Scientist: What is the starting design, and how does it sit on its target?

The target is a glutathione transferase from Rhodospirillales: MTDLQLSGPINGTHVVAARLACEEKGLSFAFEEPDLLKAGGFRLNDLLSYLCERQPTLTHQGLMLFDLEAILRYLDEAFPGPILQPEKARERALMTQIMAVIRQHLCPSAVSVVIGQRLFTPFLGGAMDLAPVTRILPAMRDTLYAIEQLSLLCHDGERSDFLVGGDVTLADIMLLPIAGYLMVTPEGREAIHASTRLARWWVVASRRAAWARAKPPLLAGRDGGMR

The starting binder is a nanobody: AVQLQASGGGFVQPGGSLRLSCAASGDKVSDADMGWFRQAPGKEREFVSYISADVDYTYYEDSVKGRFTISRDNSKNTVYLQMNSLRAEDTATYYCAASNYTGPGRFEEGYQFWGQGTQVTVSS

In silico complex, binder last:
């Protein structure tokens, strides 16, 4: 029905965000993971950088997009389903600002260092190095605090279950895959729980059916829930 | 259905110790994030302690940190709360809870299965 294809490393947070957006919109899509992780000639650090940093690729009816934010906006704007961006320009600007903080500051700290060492390095057969994890924690905590504060500004003191406005947006979609990986690490769980706002957000966001469908394989079987 | 049975409450003098147990049936405790909450008469239920299923992570309310220890014995499908140096203000009904989801932490709305509770009374 839709001629929509996504590709990239299935365990990468950016790829998970694109898949999550598809699930929130109710879209059918084809997915292809390049087999670079099994190819010879790559060093552990190159494969780790690929997992941490590789943007998804989207192809649709001759259009090809390589950037996560471009992909997310296209998925929201070109297809039917729930709207994932606020109607008001002010709220869209705040959503975009949170997305920029995630890309520019949370990904280099939380994804490349904490998630990278705790989860991706062992997955690739390497030995984790916790010294960089310890060193990066203050920067990661500052970034999560900034996200919390930006989210609070969006709501004029009223409580909301979402980062911006009254419904899920692209900001929630970008944060949730990172938070999901962080929650299965000691450092990440502590950092999220230290923020009342983000800890509550996690409880609500992680219950969404779209998240259950978009979880990467590396998180499968690490769910702590009882049936 | 999952069922949680909290036990081990009782009457103790200040400075004493008790160990609460939360036995699960119908599912494995090793698969669930678990928490302890407590409620004193006339007060709202409050968070006490949390233990993760999937990481080596525990978390405690500030007033009990250093005195209470949460632990899990998967062979007995049971979570424990070791309570030391008990104080009068620890008097409450203690409830254990389990979550369908990862990382509910201190937020009781993140827990879907609740035990009946066990009374702890600390008095001189």
């Amino acid at each position: 029905m839709t001629d929509l294809q996504l590709s990239g490393p299935i365990n990468g947070t950016h790829v998970v965000a694109a898949r999550l957006a598809c699930e929130e919109k109710g879209l059918s899509f084809a997915f292809e993971e390049p087999d670079l992780l099994k190819a010879g000639g790559f060093r552990l650090n190159d494969l780790l950088s690929y997992l941490c940093e590789r943007q998804p690729t989207l192809t649709h009816q001759g259009l090809m997009l390589f950037d996560l934010e471009a992909i997310l906006r296209y998925l929201d704007e070109a297809f039917p389903g729930p709207i994932l961006q606020p109607e008001k320009a002010r709220e869209r600007a705040l959503m975009t600002q949170i997305m920029a903080v995630i890309r520019q500051h949370l990904c280099p700290s939380a994804v490349s260092v904490v998630i990278g060492q705790r989860l991706f390095t062992p997955f690739l057969g390497g030995a984790m190095d916790l010294a960089p994890v310890t060193r990066i924690l203050p920067a990661m905590r500052d970034t999560l605090y900034a996200i919390e504060q930006l989210s609070l500004l969006c709501h004029d003191g009223e409580r909301s279950d979402f980062l911006v406005g009254g419904d899920v947006t692209l900001a929630d979609i970008m944060l949730l895959p990172i938070a999901g990986y962080l929650m299965v690490t000691p450092e990440g769980r502590e950092a999220i729980h230290a923020s009342t706002r983000l800890a509550r957000w996690w409880v609500v966001a992680s219950r969404r059916a779209a998240w259950a469908r978009a979880k990467p394989p590396l998180l499968a079987g690490r769910d702590g829930g009882m049936r | 259905a999952v069922q949680l049975q909290a036990s081990g409450g009782g009457f103790v003098q200040p400075g004493g110790s008790l160990r609460l147990s939360c036995a699960a049936s119908g599912d494995k405790v090793s698969d669930a994030d678990m928490g302890w909450f407590r409620q004193a008469p006339g007060k709202e239920r409050e968070f006490v302690s949390y233990i993760s299923a999937d990481v080596d992570y525990t978390y405690y309310e500030d007033s009990v940190k250093g005195r209470f220890t949460i632990s899990r014995d998967n062979s007995k499908n049971t979570v424990y709360l070791q309570m030391n140096s008990l104080r009068a203000e620890d008097t409450a009904t203690y409830y254990c809870a389990a979550s369908n989801y990862t990382g509910p932490g201190r937020f009781e709305e993140g827990y879907q299965f609740w035990g009946q509770g066990t009374q702890v009374t600390v008095s001189s």

Colleague: All structures here are modelled, and every outcome is a prediction drawn from them rather than a measurement. Numbering is sequential along each chain; the target residues we discuss run from M183 upward, and lower numbers belong to the binder.

The nanobody covers a helical patch and the target's tail. D33 in CDR1 and D54 in CDR2 form salt bridges with target R189, while Y50, V55 and Y57 pack on or around it. In CDR3, Y101 lies against target R207, T102 against M183, and F107 along the helix from T196 to V203, with E109 pairing with R200. Several binder residues gather around the tail's M226.

Scientist: What happens with S99T? This CDR3 serine shares a backbone hydrogen bond with target M226.

Colleague: It gives a predicted gain and becomes the template, the design on which subsequent replacements are made. T99 only grazes target R207 and R227, but the tail contacts shift: binder D33 and N100 engage R227, Y101 meets M226, and V2 and D27 let go. The branched threonine may help indirectly by adjusting the loop's shape.

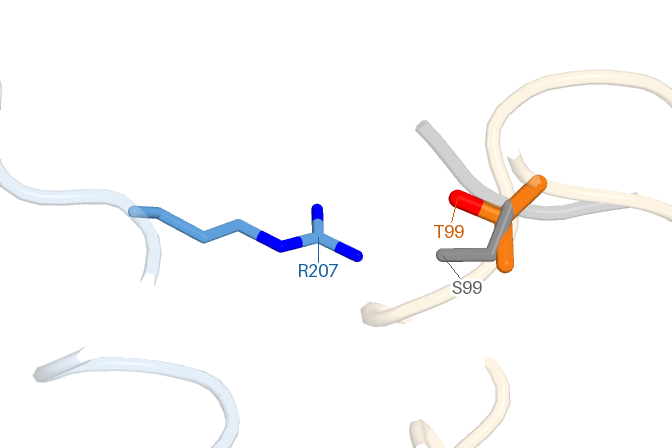
S99T is shown near target R207, with the old side chain gray, the new one orange and target residues blue. Each close-up shows one of several predicted models, with close polar atoms joined by dashes; the text follows the consensus of the predictions, so the two can differ.

Scientist: And Y101L+T102Y? Y101 rests against target R207 and M226, while T102 hydrogen-bonds with W202, D223 and G225.

Colleague: This mutant is expected to be a far weaker binder, and it has no reliable modelled placement. Losing one ring and adding another could disturb CDR3's fit, though the pair alone cannot apportion blame.

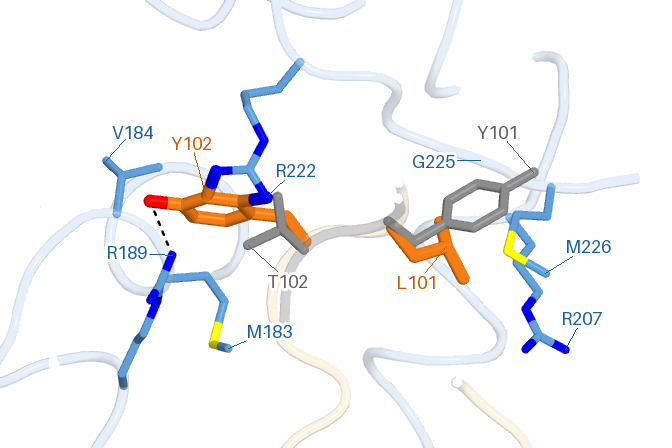
Y101L+T102Y is shown with target M183, V184, R189, R207, R222, G225 and M226.

Scientist: What about T102I, which removes the hydroxyl that bonds to the backbone of target D223 and G225?

Colleague: Predicted binding is about unchanged, so the template keeps threonine. Isoleucine preserves the backbone bond to target W202 and nestles against M183, V184, W202 and R222. Binder D54 gains a salt bridge to R222, while D33 and N100 lose R227. Added hydrophobic contact may offset the lost polar bonds.

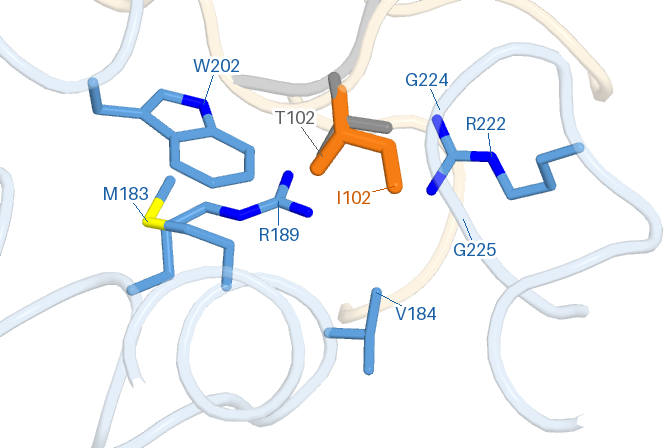
T102I appears among target M183, V184, R189, W202, R222, G224 and G225.

Scientist: How does N100F+F107N fare? N100's backbone bonds to target R227, and F107 covers T196, A199, R200 and V203.

Colleague: It underperforms badly in silico, with no dependable binding arrangement. A small polar asparagine probably covers that helical surface poorly, but the new bulk at position 100 could also contribute.

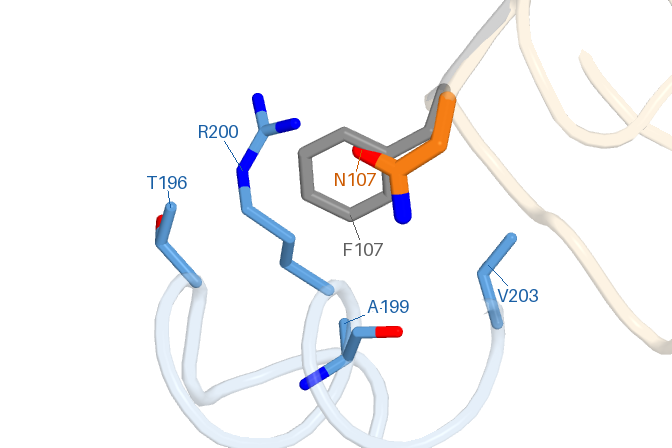
F107N is laid onto the template's pose beside target T196, A199, R200 and V203.

Scientist: Suppose T102Y comes alone, replacing the threonine beside target W202 and G225?

Colleague: The predicted loss is large, and the binder's position becomes uncertain. Since isoleucine is tolerated, the site seems to accept a modest branched side chain but lack room for an aromatic ring.

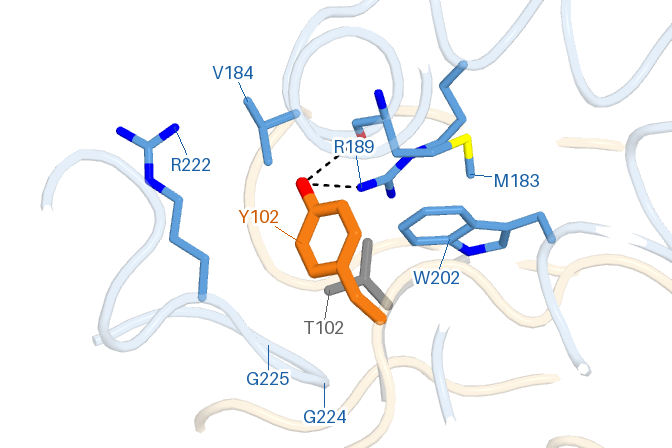
T102Y is drawn with target M183, V184, R189, W202, R222, G224 and G225.

Scientist: What does Y101I do, where the tyrosine leans on target R207 and M226?

Colleague: It is expected to hurt. No trustworthy pose emerges, but a flat ring can lie along an arginine in a way that isoleucine probably cannot reproduce.

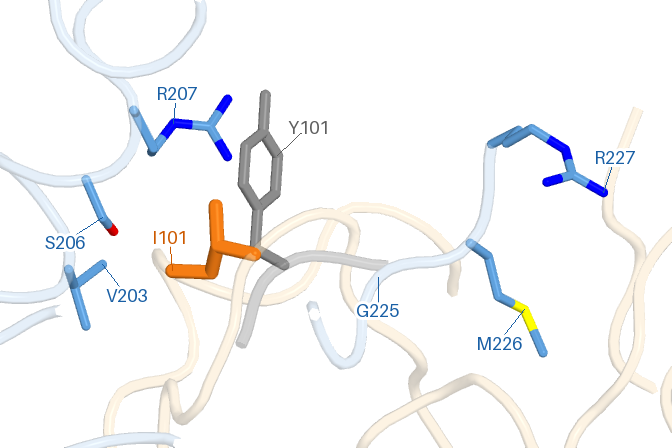
Y101I appears with target V203, S206, R207, G225, M226 and R227.

Scientist: Consider D31I+G105T. In CDR1, D31's backbone bonds to target R227; in CDR3, G105 just brushes H193.

Colleague: Together they bring a large predicted loss and leave the interface unresolved. Threonine might strain a turn that needs glycine, or removing a negative charge near R227 might matter. Their effects cannot be separated here.

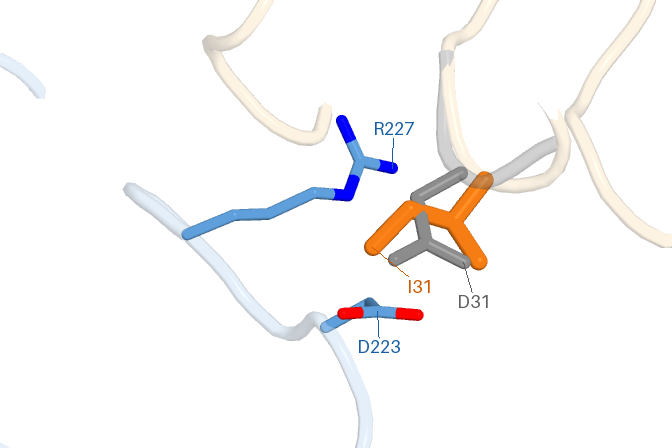
D31I is laid onto the template's pose near target D223 and R227.

Scientist: And S52R, at a CDR2 serine that only skims target R189?

Colleague: That is expected to be a much weaker binder, without a convincing docked position. A long, positive side chain plausibly crowds and repels R189, which the binder otherwise meets with acidic and aromatic residues.

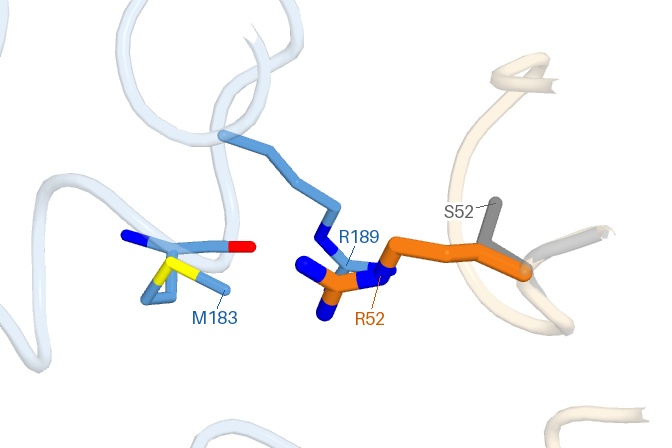
S52R is laid onto the template's pose beside target M183 and R189.

Scientist: What of R106P? This CDR3 arginine hydrogen-bonds to target T196 and the backbone of H193.

Colleague: It outperforms the template by a wide margin in silico, so the template now carries S99T+R106P. Proline makes no lasting target contact. Binder S52 gains a hydrogen bond to R189, while V55 loses its contact with R189, T102 its bond to D223, and G103 its bond to H193. These contacts do not explain the gain; proline may hold CDR3 in a favorable shape.

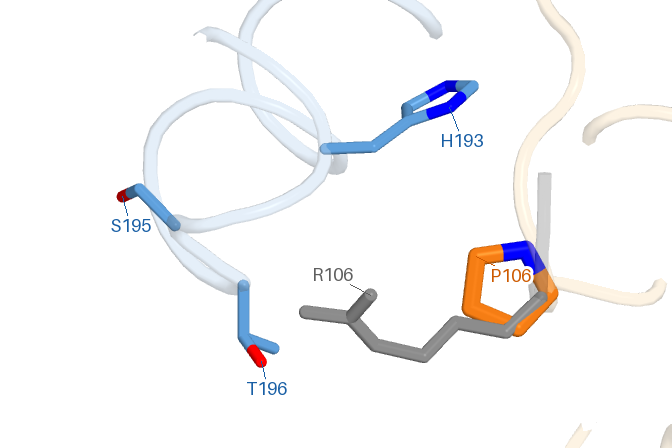
R106P is shown beside target H193, S195 and T196.

Scientist: On that template, how does T102F+F107N do? T102 sits against target M183 and W202, and F107 against T196, A199 and R200.

Colleague: The pair is expected to hurt greatly, and its contacts cannot be assigned with confidence. Phenylalanine may crowd position 102 as tyrosine seems to, while asparagine gives up a hydrophobic surface. Either could be responsible.

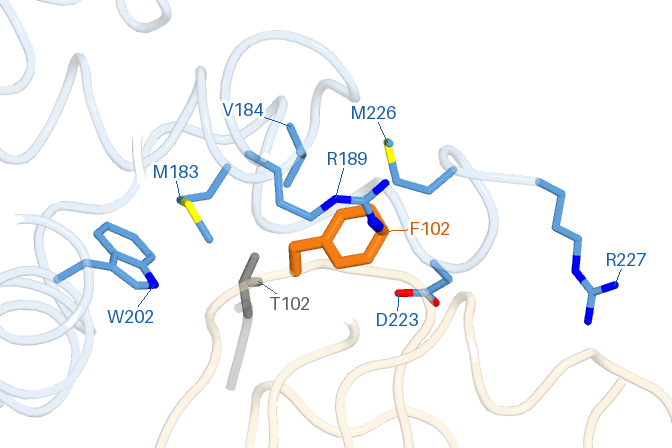
T102F appears with target M183, V184, R189, W202, D223, M226 and R227.

Scientist: Take Y57L in CDR2. The tyrosine spans target R189, E190 and H193 and hydrogen-bonds to the histidine.

Colleague: A large loss is predicted. Leucine still touches R189 and E190 but no longer reaches H193. Binder V55 regains contact with R189, and S52 loses its bond there. Tyrosine's length and hydroxyl likely suit this polar stretch of helix.

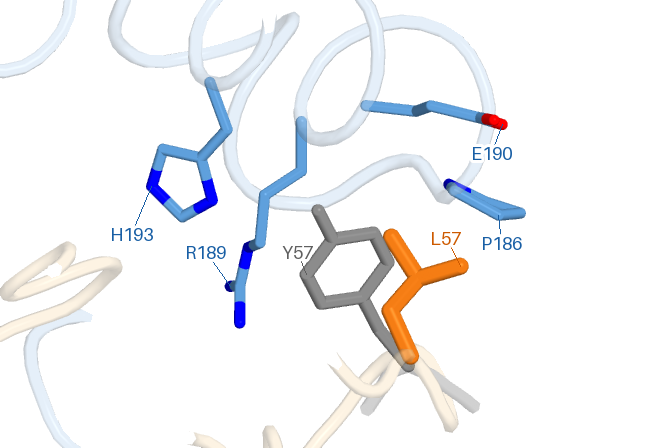
Y57L is drawn against target P186, R189, E190 and H193.

Scientist: What about Y101L by itself, with the tyrosine still against target R207 and M226?

Colleague: This mutant falls far below the template in silico and has no well-defined pose. With isoleucine also unfavorable, hydrophobicity alone seems insufficient at this position.

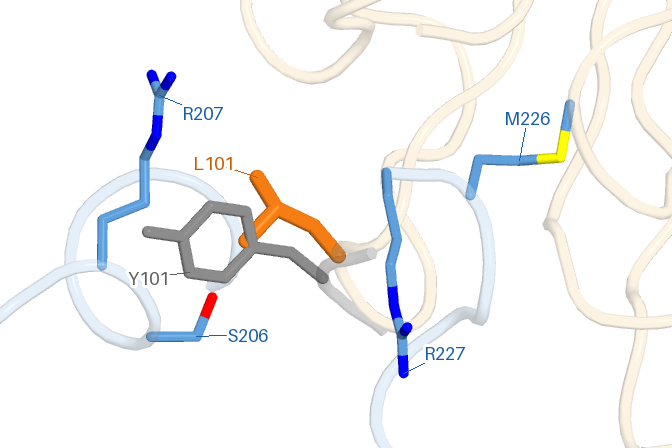
Y101L is shown with target S206, R207, M226 and R227.

Scientist: And D33Y, at the aspartate that forms a salt bridge with target R189?

Colleague: It is expected to bind far more weakly. The modelled arrangement is unreliable, but tyrosine has no negative charge to offer the arginine, and its bulk may add to the cost.

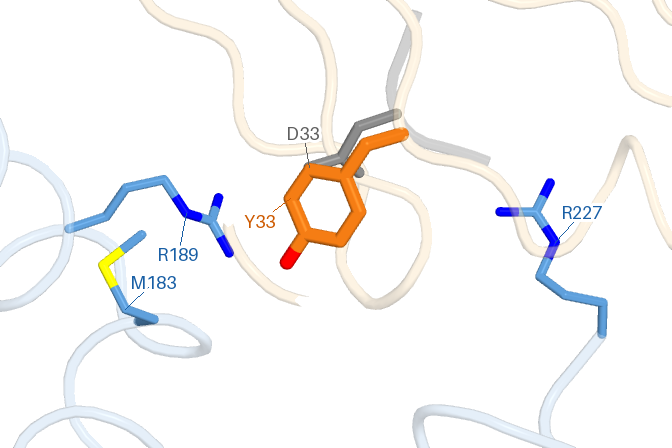
D33Y appears near target M183, R189 and R227.

Scientist: How about K28Q+G103F? K28 in CDR1 lightly touches target G224 and G225, while G103 in CDR3 grazes M183, R189, H193, W202 and V203.

Colleague: The result is a steep predicted loss, with no clear placement on the target. Glycine's many close neighbors suggest a space too tight for phenylalanine, although a contribution from K28Q cannot be excluded.

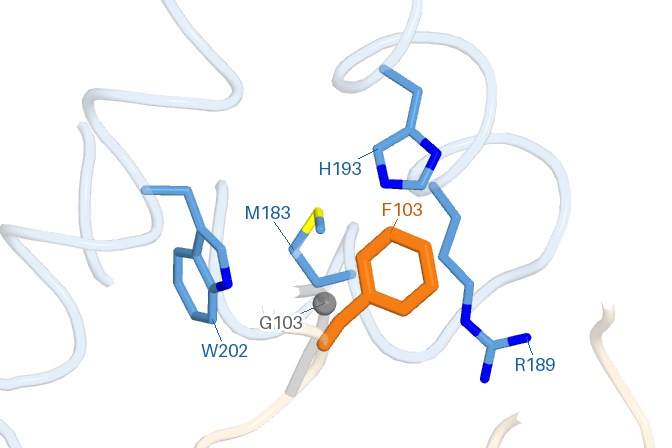
G103F is shown among target M183, R189, H193 and W202.

Scientist: What happens with D33E+N100E? D33 pairs with target R189, and N100 now makes only glancing contact with D223.

Colleague: The pair is expected to help, and both replacements join the template. E33 keeps the salt bridge, E100 has no persistent target partner, and binder S52 loses its bond to R189. The longer acid may reach R189 more comfortably, or extra negative charge may suit this arginine-rich surface. Neither replacement can take the credit alone.

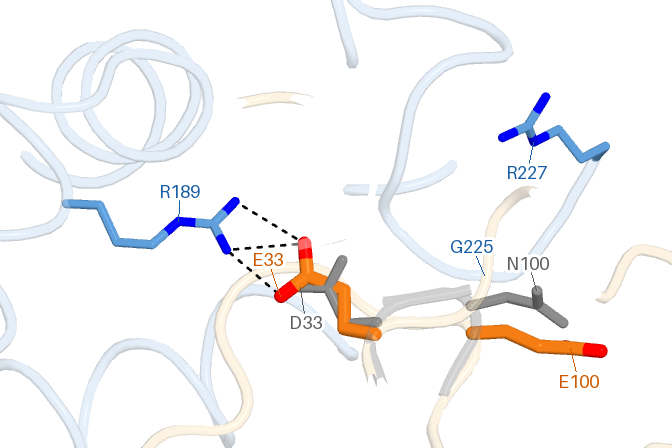
D33E+N100E is drawn with target R189, G225 and R227.

Scientist: And F107S, at the ring lying across target T196, A199 and R200?

Colleague: It underperforms severely in silico. Serine scarcely reaches A199, R200 and V203. Binder E33 and Y50 lose their bonds to R189 and V55 leaves V184, although S52 picks up R189 and Y57 and Y59 add contacts with E190. Changes so widespread suggest that the phenylalanine anchors the binder's orientation.

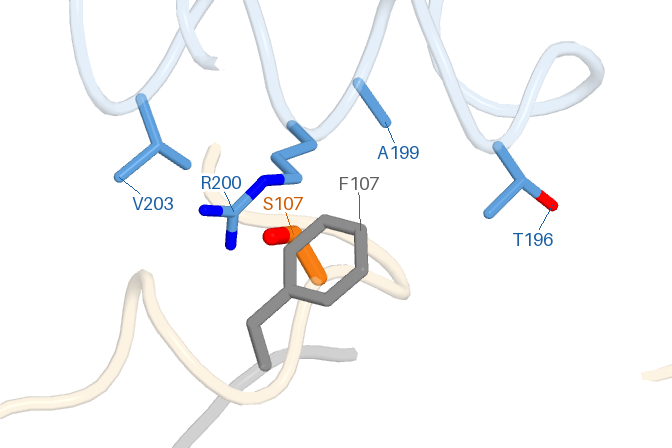
F107S appears beside target T196, A199, R200 and V203.

Scientist: What does Y101L do on this template, where the tyrosine rests on target R207?

Colleague: Again there is a large predicted loss. Leucine settles against target V203 instead of R207, and binder V55 loses contact with V184, T185 and P186. The ring on R207 probably helps seat the wider interface.

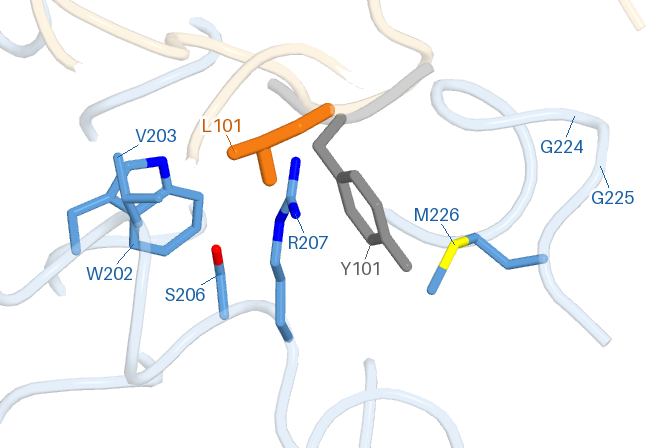
Y101L is shown with target W202, V203, S206, R207, G224, G225 and M226.

Scientist: Which design ranks highest overall?

Colleague: The one carrying D33E+S99T+N100E+R106P. Its interface is confidently modelled, and it is expected to be a far stronger binder than the start.

Its sequence is: AVQLQASGGGFVQPGGSLRLSCAASGDKVSDAEMGWFRQAPGKEREFVSYISADVDYTYYEDSVKGRFTISRDNSKNTVYLQMNSLRAEDTATYYCAATEYTGPGPFEEGYQFWGQGTQVTVSS

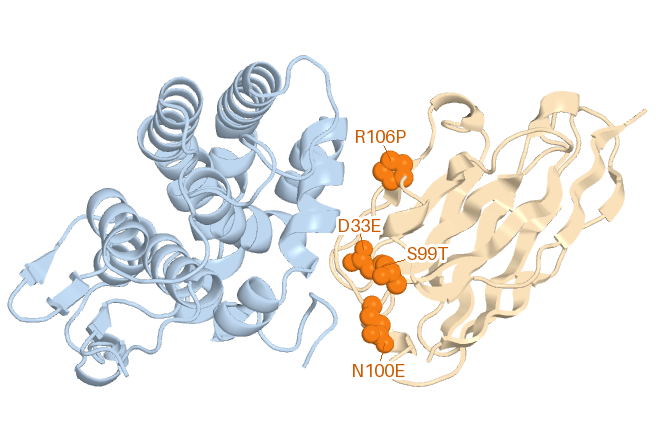
The whole final complex shows the target in pale blue, the binder in pale orange and the side chains that differ from the start as orange spheres.

Scientist: So what does this target want from a binder?

Colleague: The predictions favor an acid at binder position 33 for target R189, and aromatic side chains along the helices: Y57 reaching E190 and H193, Y101 against R207, and F107 across T196, A199 and R200. Position 102 suits a compact branched residue, threonine or isoleucine, beside target M183 and W202. The final model also pairs binder D31 with R227 and E109 with R200, and sets Y50 and V55 around R189, though no mutant isolates their contributions.

In CDR3, the predictions favor threonine at 99 and proline at 106, probably for loop shape, while glutamate at 100 is supported only together with E33. They argue against shrinking the aromatic residues at 57, 101 and 107, putting a ring at 33 or 102, or placing arginine at 52 next to target R189. The glycines at 103 and 105 also look safer left small, though that evidence comes only from paired replacements.